Biochemist: Let's begin with the surface the binder covers. The target is an acyl carrier protein from Saccharospirillum, and the binder is a 93-residue minibinder.
Target sequence: MEASLRNDIDAILSSILKLDTAEGLNRHQCDTWDSMAQVALVSALEGEFDLALSLDDAMQLNTLDDCVELVNRYL
Starting binder sequence: MEEAIKSAIEKMGFSELGERIFLEMVNDAGKNKEIAEEVKNGLSDKERRRLIENGSTYAALLKEDYGDLSDEELDQVALAIATAKMVTDKERQ

This is the structural model for those sequences.
Amino acid sequence: MEASLRNDIDAILSSILKLDTAEGLNRHQCDTWDSMAQVALVSALEGEFDLALSLDDAMQLNTLDDCVELVNRYL
Amino acid sequence: MEEAIKSAIEKMGFSELGERIFLEMVNDAGKNKEIAEEVKNGLSDKERRRLIENGSTYAALLKEDYGDLSDEELDQVALAIATAKMVTDKERQ
């Protein structure tokens, strides 16, 4: 388990969502996690980890766990 | 200086939605002055098409929430997003 990776991604996502942490949140439960936030999230992950996400990948990101799992697959 | 950013937005021809997204991404990066200099003169047609293609994934994400966007609006939103990504990624170099 890469705890530092999760912490890095949580910092990105929580900053976008304007929260202290994104742990336990689902995109459908969070008003600030709208489509503009999703764009910002995908862009930030691509820039931070040098990725090129597909639309399908970008649409699957609904939780912090989703983001961590996706990034791990491209590492 | 926000005047340079407003001039750049006019030169690029973003839609109202595209402008909001561009400004939000640029503001998050904190590079307002450098970004305005990068795009103040607009882009060639070839560069615009390339950026629209690069931004198409992001524009598709917005269609889920803003479902009545025309193809033209989606292109302008894609341009706005890809432009913002291009200028903020340069900051990371």
Which part of the target does it sit on?

Structural biologist: Mostly the helix running from the target's Ser35 to Glu46, plus a greasy spot at its Leu55 and Ala58. The binder's helix 4 does much of the work: Tyr58 packs on Val39, Val42, Ser43 and Glu46 and hydrogen-bonds to Glu46, Leu61 and Leu62 cover Val39 and its neighbors, and Asp65 hydrogen-bonds to Ser35. Elsewhere, the binder's Ile21 and Glu24 pack on Met36, while Lys85 and Arg92 form salt bridges with Glu46 and Glu48. All of this is computed, structures and outcomes alike; nothing has been measured.

Biochemist: I'm worried that Tyr58His with Glu91Ala, on helices 4 and 5, might wreck binding. Should I be?

Structural biologist: No, the pair is predicted to enhance it, so both mutations carry forward. His58 keeps the hydrogen bond to the target's Glu46 but loses Tyr58's packing. Residue 91 has no steady contact before or after. Elsewhere, the binder's Glu64 gains a salt bridge with Arg27, while Lys85 swaps its salt bridge with Glu46 for packing on Ser43. That new charge pairing may help, but the contacts don't settle which mutation matters.

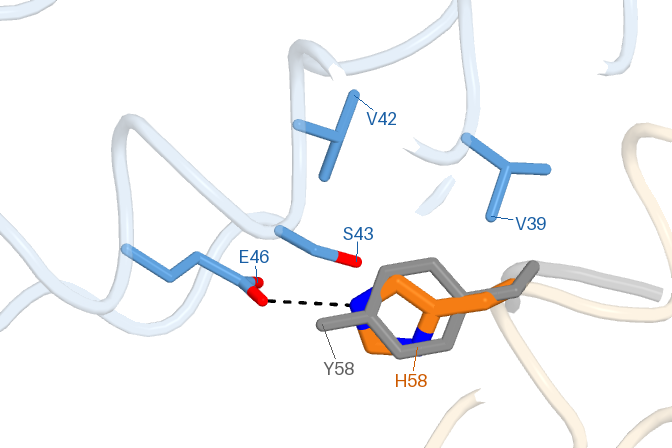
Close-up of Tyr58His near the target's Val39, Val42, Ser43 and Glu46, with the old side chain gray, the new one orange and target residues blue. Only one of the repeated predictions is pictured each time, with dashes for its possible hydrogen bonds; some don't hold up in repeat predictions, and the text doesn't count them.

Biochemist: True or false: His58Trp plus Asp65Ser would boost the binder's affinity for the target.

Structural biologist: False; predicted affinity drops sharply, and the parent sequence stays as it is. In the parent, His58 hydrogen-bonds to the target's Glu46, and Asp65 hydrogen-bonds to Ser35's side chain and backbone. With both changed, the model finds no pose it trusts. Serine is shorter than aspartate and uncharged, so it may not replace those Ser35 contacts, but the pairing leaves the blame shared.

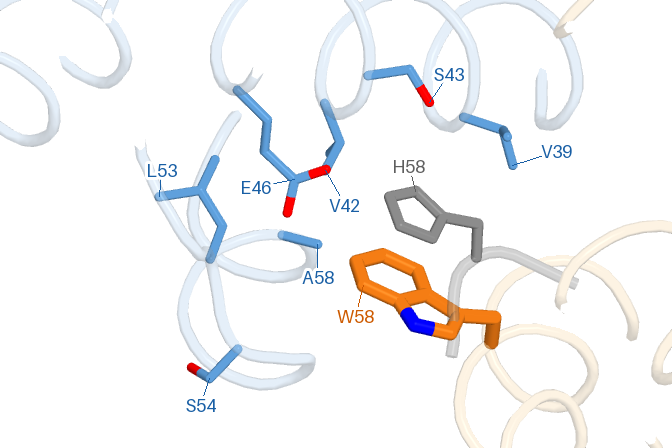
Close-up of His58Trp with the target's Val39, Val42, Ser43, Glu46, Leu53, Ser54 and Ala58.

Biochemist: Would the variant with Asp65Ser and Lys85His bind the target less well than the parent sequence?

Structural biologist: Yes, far less well, by prediction, and neither mutation is kept. Asp65Ser again puts the Ser35 hydrogen bonds at risk. Lys85, on helix 5, packs on the target's Ser43 and Glu46, and histidine is shorter and less reliably charged beside that acid. The binding pose is again uncertain, so I can't divide the loss between them.

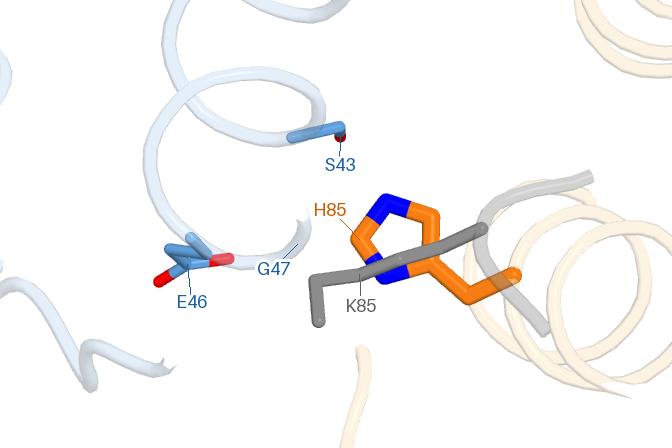
Close-up of Lys85His beside the target's Ser43, Glu46 and Gly47.

Biochemist: I'm worried that Ile21Met, Tyr66Leu and Asp89Lys together might hurt binding. Should I be?

Structural biologist: Yes, binding is predicted to worsen, so the parent sequence stands. Ile21 on helix 2 packs on the target's Met36 and Val39, Tyr66 in a loop also rests on Met36, and Asp89 on helix 5 only grazes Gly47. Methionine and leucine are still greasy, so lost polarity fit doesn't explain the result. Without a dependable pose for the variant, the cause stays open.

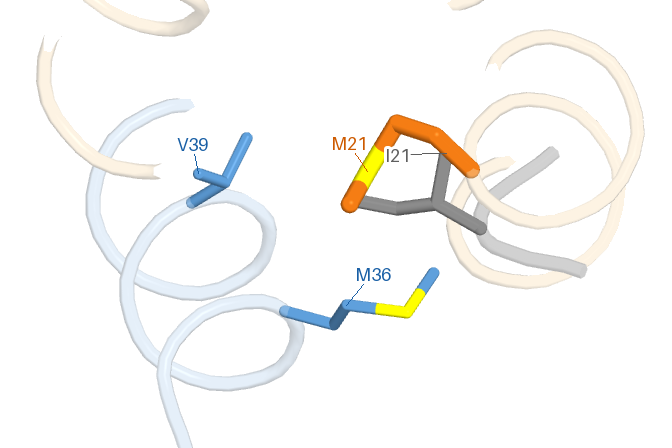
Close-up of Ile21Met with the target's Met36 and Val39.

Biochemist: True or false: Ala60Lys with Glu64Asp would raise affinity.

Structural biologist: False; the model expects affinity to go down, and neither mutation is adopted. Ala60 packs on the target's Leu55, and Glu64 forms a salt bridge with Arg27. Lysine would bring a charge to a greasy contact, while aspartate keeps the charge on a shorter side chain. Either could plausibly cost something, but the model can't place this variant with confidence.

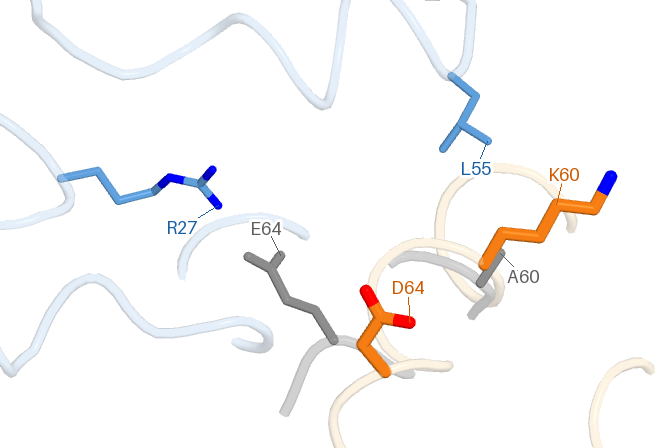
Close-up of Ala60Lys and Glu64Asp near the target's Arg27 and Leu55.

Biochemist: Would a variant carrying Met25Leu, Asp65Leu and Arg92Tyr bind less well than the parent?

Structural biologist: Yes, much less well in the predictions, so the parent is unchanged. Met25 packs on the target's Ala40, Asp65 holds Ser35, and Arg92 pairs with Glu48. Leucine at 65 can't hydrogen-bond through its side chain, and tyrosine at 92 lacks arginine's positive charge. Those are two likely costs, though the variant has no trustworthy pose to show them separately.

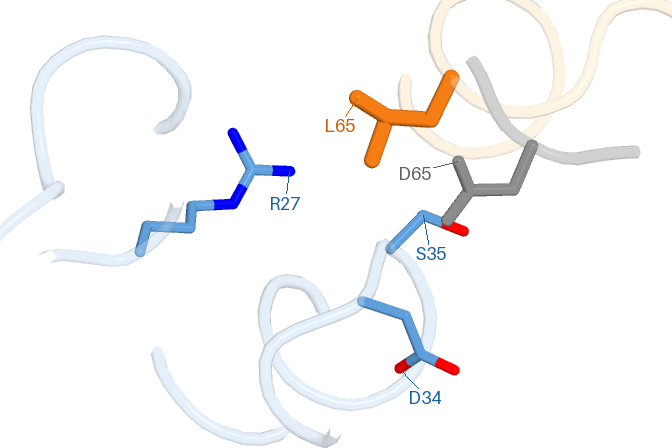
Close-up of Asp65Leu, laid onto the earlier design's pose, with the target's Arg27, Asp34 and Ser35.

Biochemist: I'm worried about His58Met and Lys85Ser. Could they wreck binding?

Structural biologist: Yes, a large loss is predicted, and both are dropped. His58 hydrogen-bonds to the target's Glu46, and Lys85 packs on Ser43 and that same glutamate. Methionine isn't a comparable polar partner, and serine removes a positive charge near an acid. That probably weakens the binder's hold around Glu46, though the model offers no firm pose to confirm it.

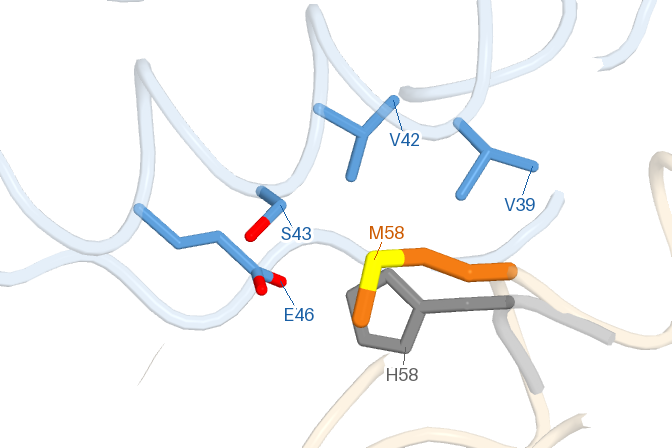
Close-up of His58Met with the target's Val39, Val42, Ser43 and Glu46.

Biochemist: True or false: Arg20Ile, Asp28Met and Asp65Arg would improve affinity. Arginine at 65 would at least sit near the target's Asp34.

Structural biologist: False; predicted affinity falls a long way, and the parent sequence remains. Arg20 packs on the target's Met36, and Asp28 only lightly meets Ser15 and Ile16. Asp65 does sit near Asp34, a like charge, yet it also hydrogen-bonds to Ser35. Opposite charge alone evidently doesn't rescue this variant, perhaps because those Ser35 bonds are lost. Its pose is too uncertain to check.

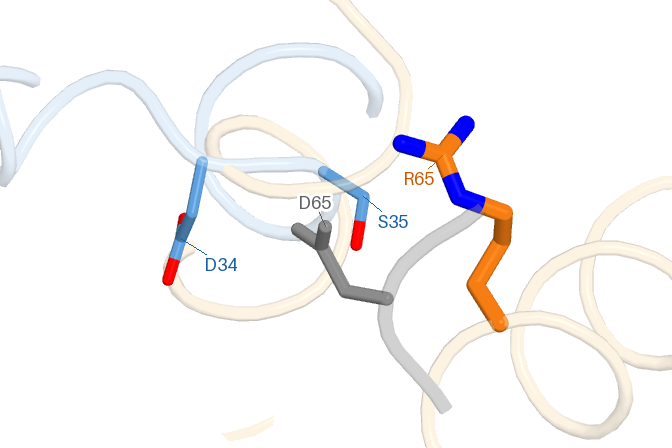
Close-up of Asp65Arg, laid onto the earlier design's pose, with the target's Asp34 and Ser35.

Biochemist: Would Gly55Ala, His58Tyr and Asp68His make a variant that binds less well than the parent?

Structural biologist: No, it is predicted to bind far better, and all three mutations carry forward. The whole pose shifts. Tyr58 now packs on the target's Val39 and gives up His58's hydrogen bond to Glu46. The binder's Ser7, Ala8 and Lys11, on helix 1, take over Met36 from Arg20 and Ile21. Residues 55 and 68 touch nothing steadily before or after. Alanine favors a helix more than glycine does, which may help, but no variant isolates any of the three.

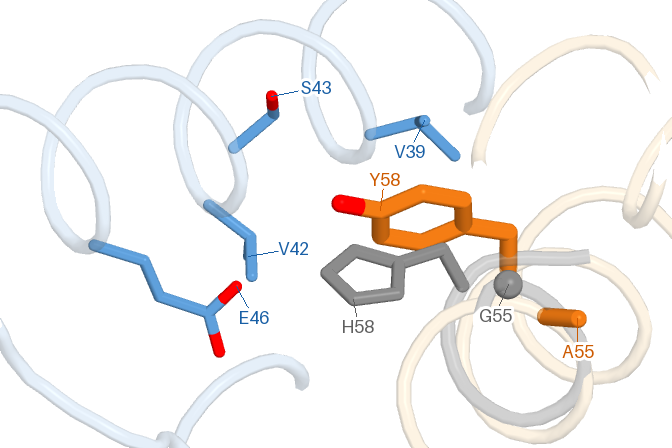
Close-up of His58Tyr and Gly55Ala with the target's Val39, Val42, Ser43 and Glu46.

Biochemist: I'm worried that Lys11Met, Leu61Glu and Leu62Val might damage binding. Should I be?

Structural biologist: Yes, the predicted damage is large, so the new parent stays intact. Lys11 packs on the target's Met36 and Ala37, Leu61 on Gln38, Val39, Leu55 and Ala58, and Leu62 on Met36 and Val39. Glutamate at 61 would put a charge against a mostly greasy surface, the likeliest problem here. The other two mutations could contribute, and no reliable pose emerges.

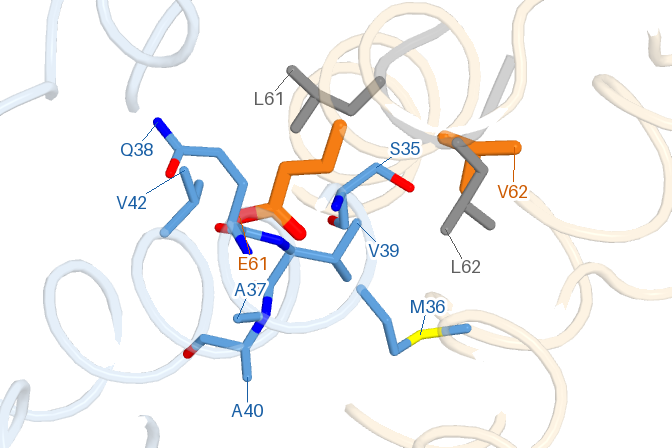
Close-up of Leu61Glu and Leu62Val, laid onto the earlier design's pose, with the target's Ser35, Met36, Ala37, Gln38, Val39, Ala40 and Val42.

Biochemist: True or false: Ala8Arg, Leu61Ile and Asp65Glu would boost affinity.

Structural biologist: False; affinity is predicted to go down, and the parent is kept. That's surprising from the contacts. Arg8 still packs on the target's Met36 and gains a salt bridge with Asp34, and Glu65 keeps Asp65's hydrogen bonds to Ser35. Ile61 loses Leu55 and Ala58 but picks up Ser35. Ser7 also leaves Met36, and Lys85 loses its hydrogen bond to Ser43. Those losses may outweigh the gains, but the contacts don't prove it.

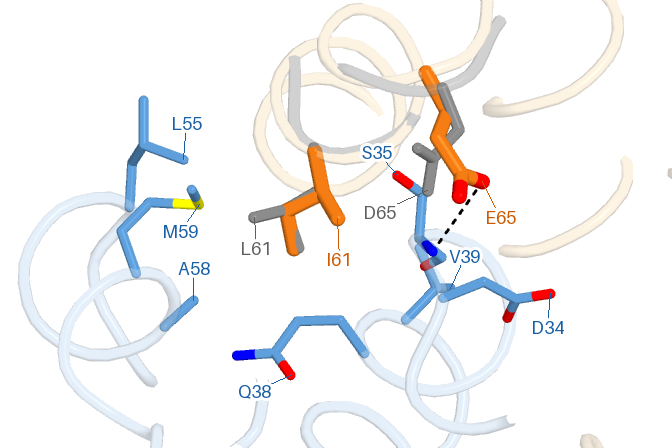
Close-up of Leu61Ile and Asp65Glu with the target's Asp34, Ser35, Gln38, Val39, Leu55, Ala58 and Met59.

Biochemist: Would Lys46Val, Asp65Lys and Tyr66Leu bind less well than the parent sequence?

Structural biologist: Yes, far less well, the model predicts, and none is retained. Lys46 forms a salt bridge with the target's Asp50, which valine can't do. Asp65 holds Ser35, while Tyr66 now only brushes Ser35 and Met36. Lysine at 65 is opposite in charge to nearby Asp34, yet that doesn't save the variant. With no settled pose, the shares of blame stay unknown.

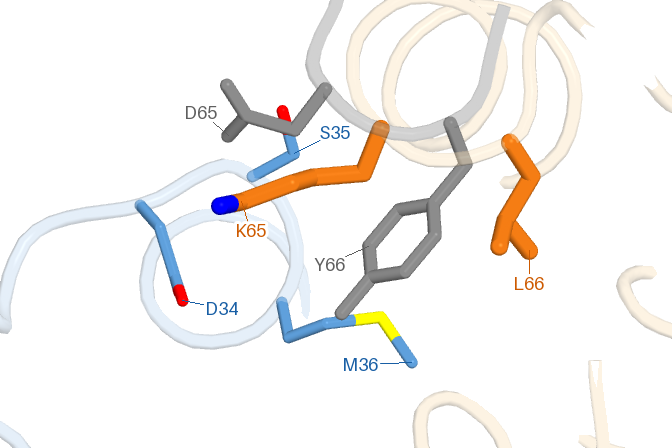
Close-up of Asp65Lys and Tyr66Leu with the target's Asp34, Ser35 and Met36.

Biochemist: I'm worried that Tyr58Leu and Tyr66Val might wreck binding. Should I be?

Structural biologist: Yes, binding is predicted to worsen greatly, so both tyrosines stay. Tyr58 packs on the target's Val39, whereas Tyr66 makes only slight contact with Ser35 and Met36. Leucine is greasy but lacks the aromatic ring, so the loss at 58 is the likelier culprit. That's an inference, as the two change together and the pose is unclear.

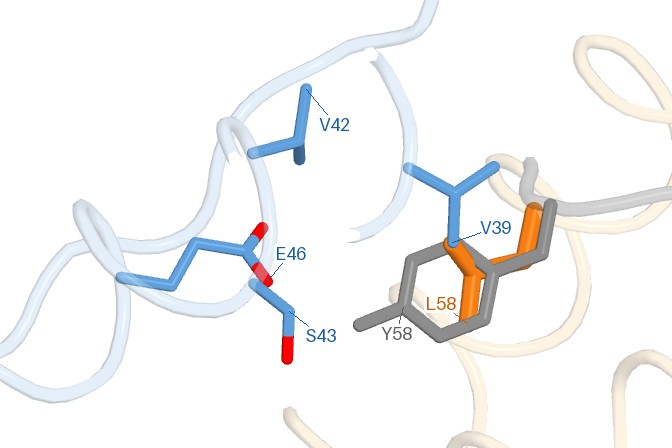
Close-up of Tyr58Leu with the target's Val39, Val42, Ser43 and Glu46.

Biochemist: True or false: Ser7Ala, Asn54Glu and Glu64Pro would increase affinity.

Structural biologist: False; a decrease is predicted, and the parent sequence holds. Ala7 still packs on the target's Met36. Asn54's hydrogen bond to Glu46 gives way to a glutamate crowding that like charge, and Pro64 loses Glu64's salt bridge with Arg27. New backbone hydrogen bonds from Leu61 and Asp65 to Ser35 don't make up for it. The charge changes at 54 and 64 are the likely costs, in unknown proportion.

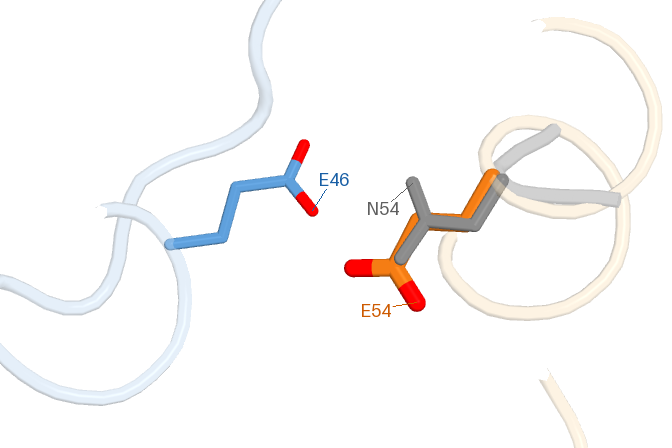
Close-up of Asn54Glu beside the target's Glu46.

Biochemist: Would Arg50Met with Leu61Ile bind less well than the parent?

Structural biologist: No, about as well, by prediction; with no gain, the parent is retained. Met50 gives up Arg50's salt bridge with the target's Asp50 and its hydrogen bonds to the backbone of Glu46 and Leu51. Ile61 trades Leu55 and Ala58 for Ser35. Meanwhile Tyr58 gains a hydrogen bond to Glu46, and Leu62 packs on Ser35. Those gains may offset the losses.

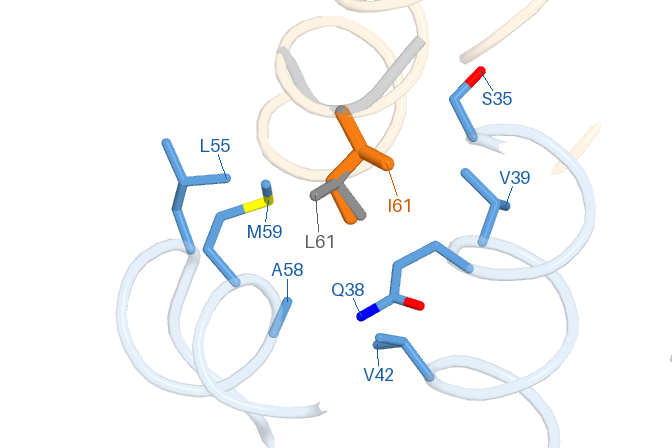
Close-up of Leu61Ile with the target's Ser35, Gln38, Val39, Val42, Leu55, Ala58 and Met59.

Biochemist: I'm worried that Thr57Tyr and Tyr58Val might weaken binding. Should I be?

Structural biologist: Yes, weaker binding is predicted, and neither mutation is taken up. Tyr57 keeps the target's Leu55, adds Val42 and hydrogen-bonds to Glu46. Val58 still packs on Val39, but it is smaller and has no ring. An aromatic at 57 apparently doesn't compensate for losing the one at 58, though the pair can't be separated.

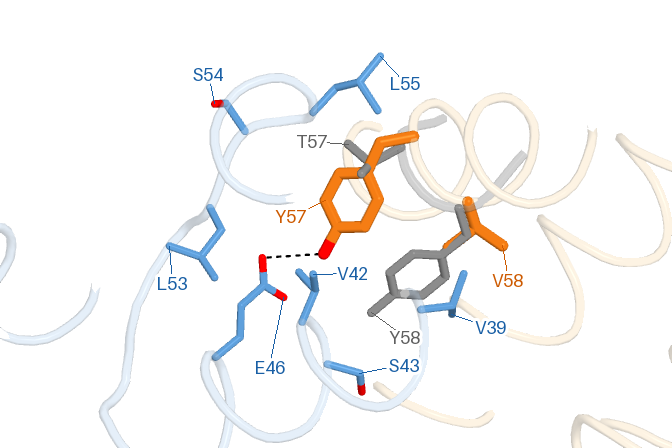
Close-up of Thr57Tyr and Tyr58Val with the target's Val39, Val42, Ser43, Glu46, Leu53, Ser54 and Leu55.

Biochemist: So which sequence comes out on top?

Structural biologist: The one with Gly55Ala, His58Tyr and Asp68His added to Glu91Ala. It is predicted to be far better than the start. Since position 58 is back to tyrosine, it differs from the start only at 55, 68 and 91, none of which steadily touches the target.
Final binder sequence: MEEAIKSAIEKMGFSELGERIFLEMVNDAGKNKEIAEEVKNGLSDKERRRLIENASTYAALLKEDYGHLSDEELDQVALAIATAKMVTDKARQ

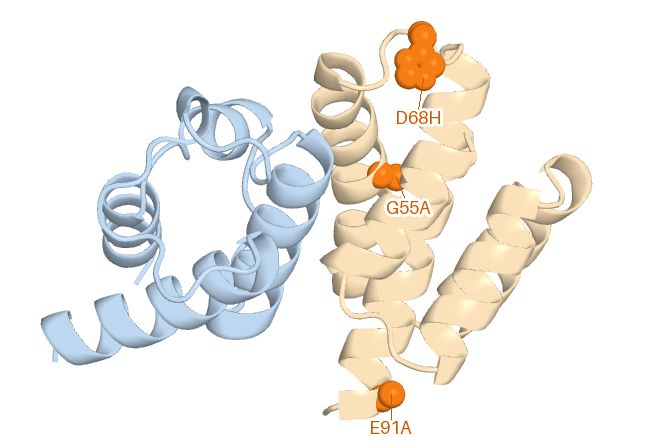
The whole final complex, with the target pale blue, the binder pale orange, and the side chains that differ from the start as orange spheres.

Biochemist: What, then, does this target want from a binder?

Structural biologist: The predictions favor a greasy helix 4 face with polar contacts around it. Tyrosine at 58 suits the target's Val39; variants with tryptophan, methionine, leucine or valine there all lose, though always alongside another mutation. Histidine does well in one step, but the later return to tyrosine comes with a larger gain. At 61, keep a greasy side chain: leucine works, isoleucine can hold level, and glutamate appears in a heavy loss. Leu62 and a small Ala60 fit the same surface.

Aspartate at 65 is the safest choice for holding Ser35. Serine, leucine, arginine and lysine all appear in large losses, and even glutamate, which keeps the contacts, sits in a losing variant. Around the rim, the predictions favor positive charge facing the target's acids, as with Lys46 at Asp50, and Glu64 facing Arg27. Arg50 looks more replaceable. Avoid extra negative charge near Glu46, where neutral Asn54 fits. On helix 1, Ser7, Ala8 and Lys11 cover Met36. Finally, residues that never touch the target can still matter, perhaps by changing how the binder holds its shape.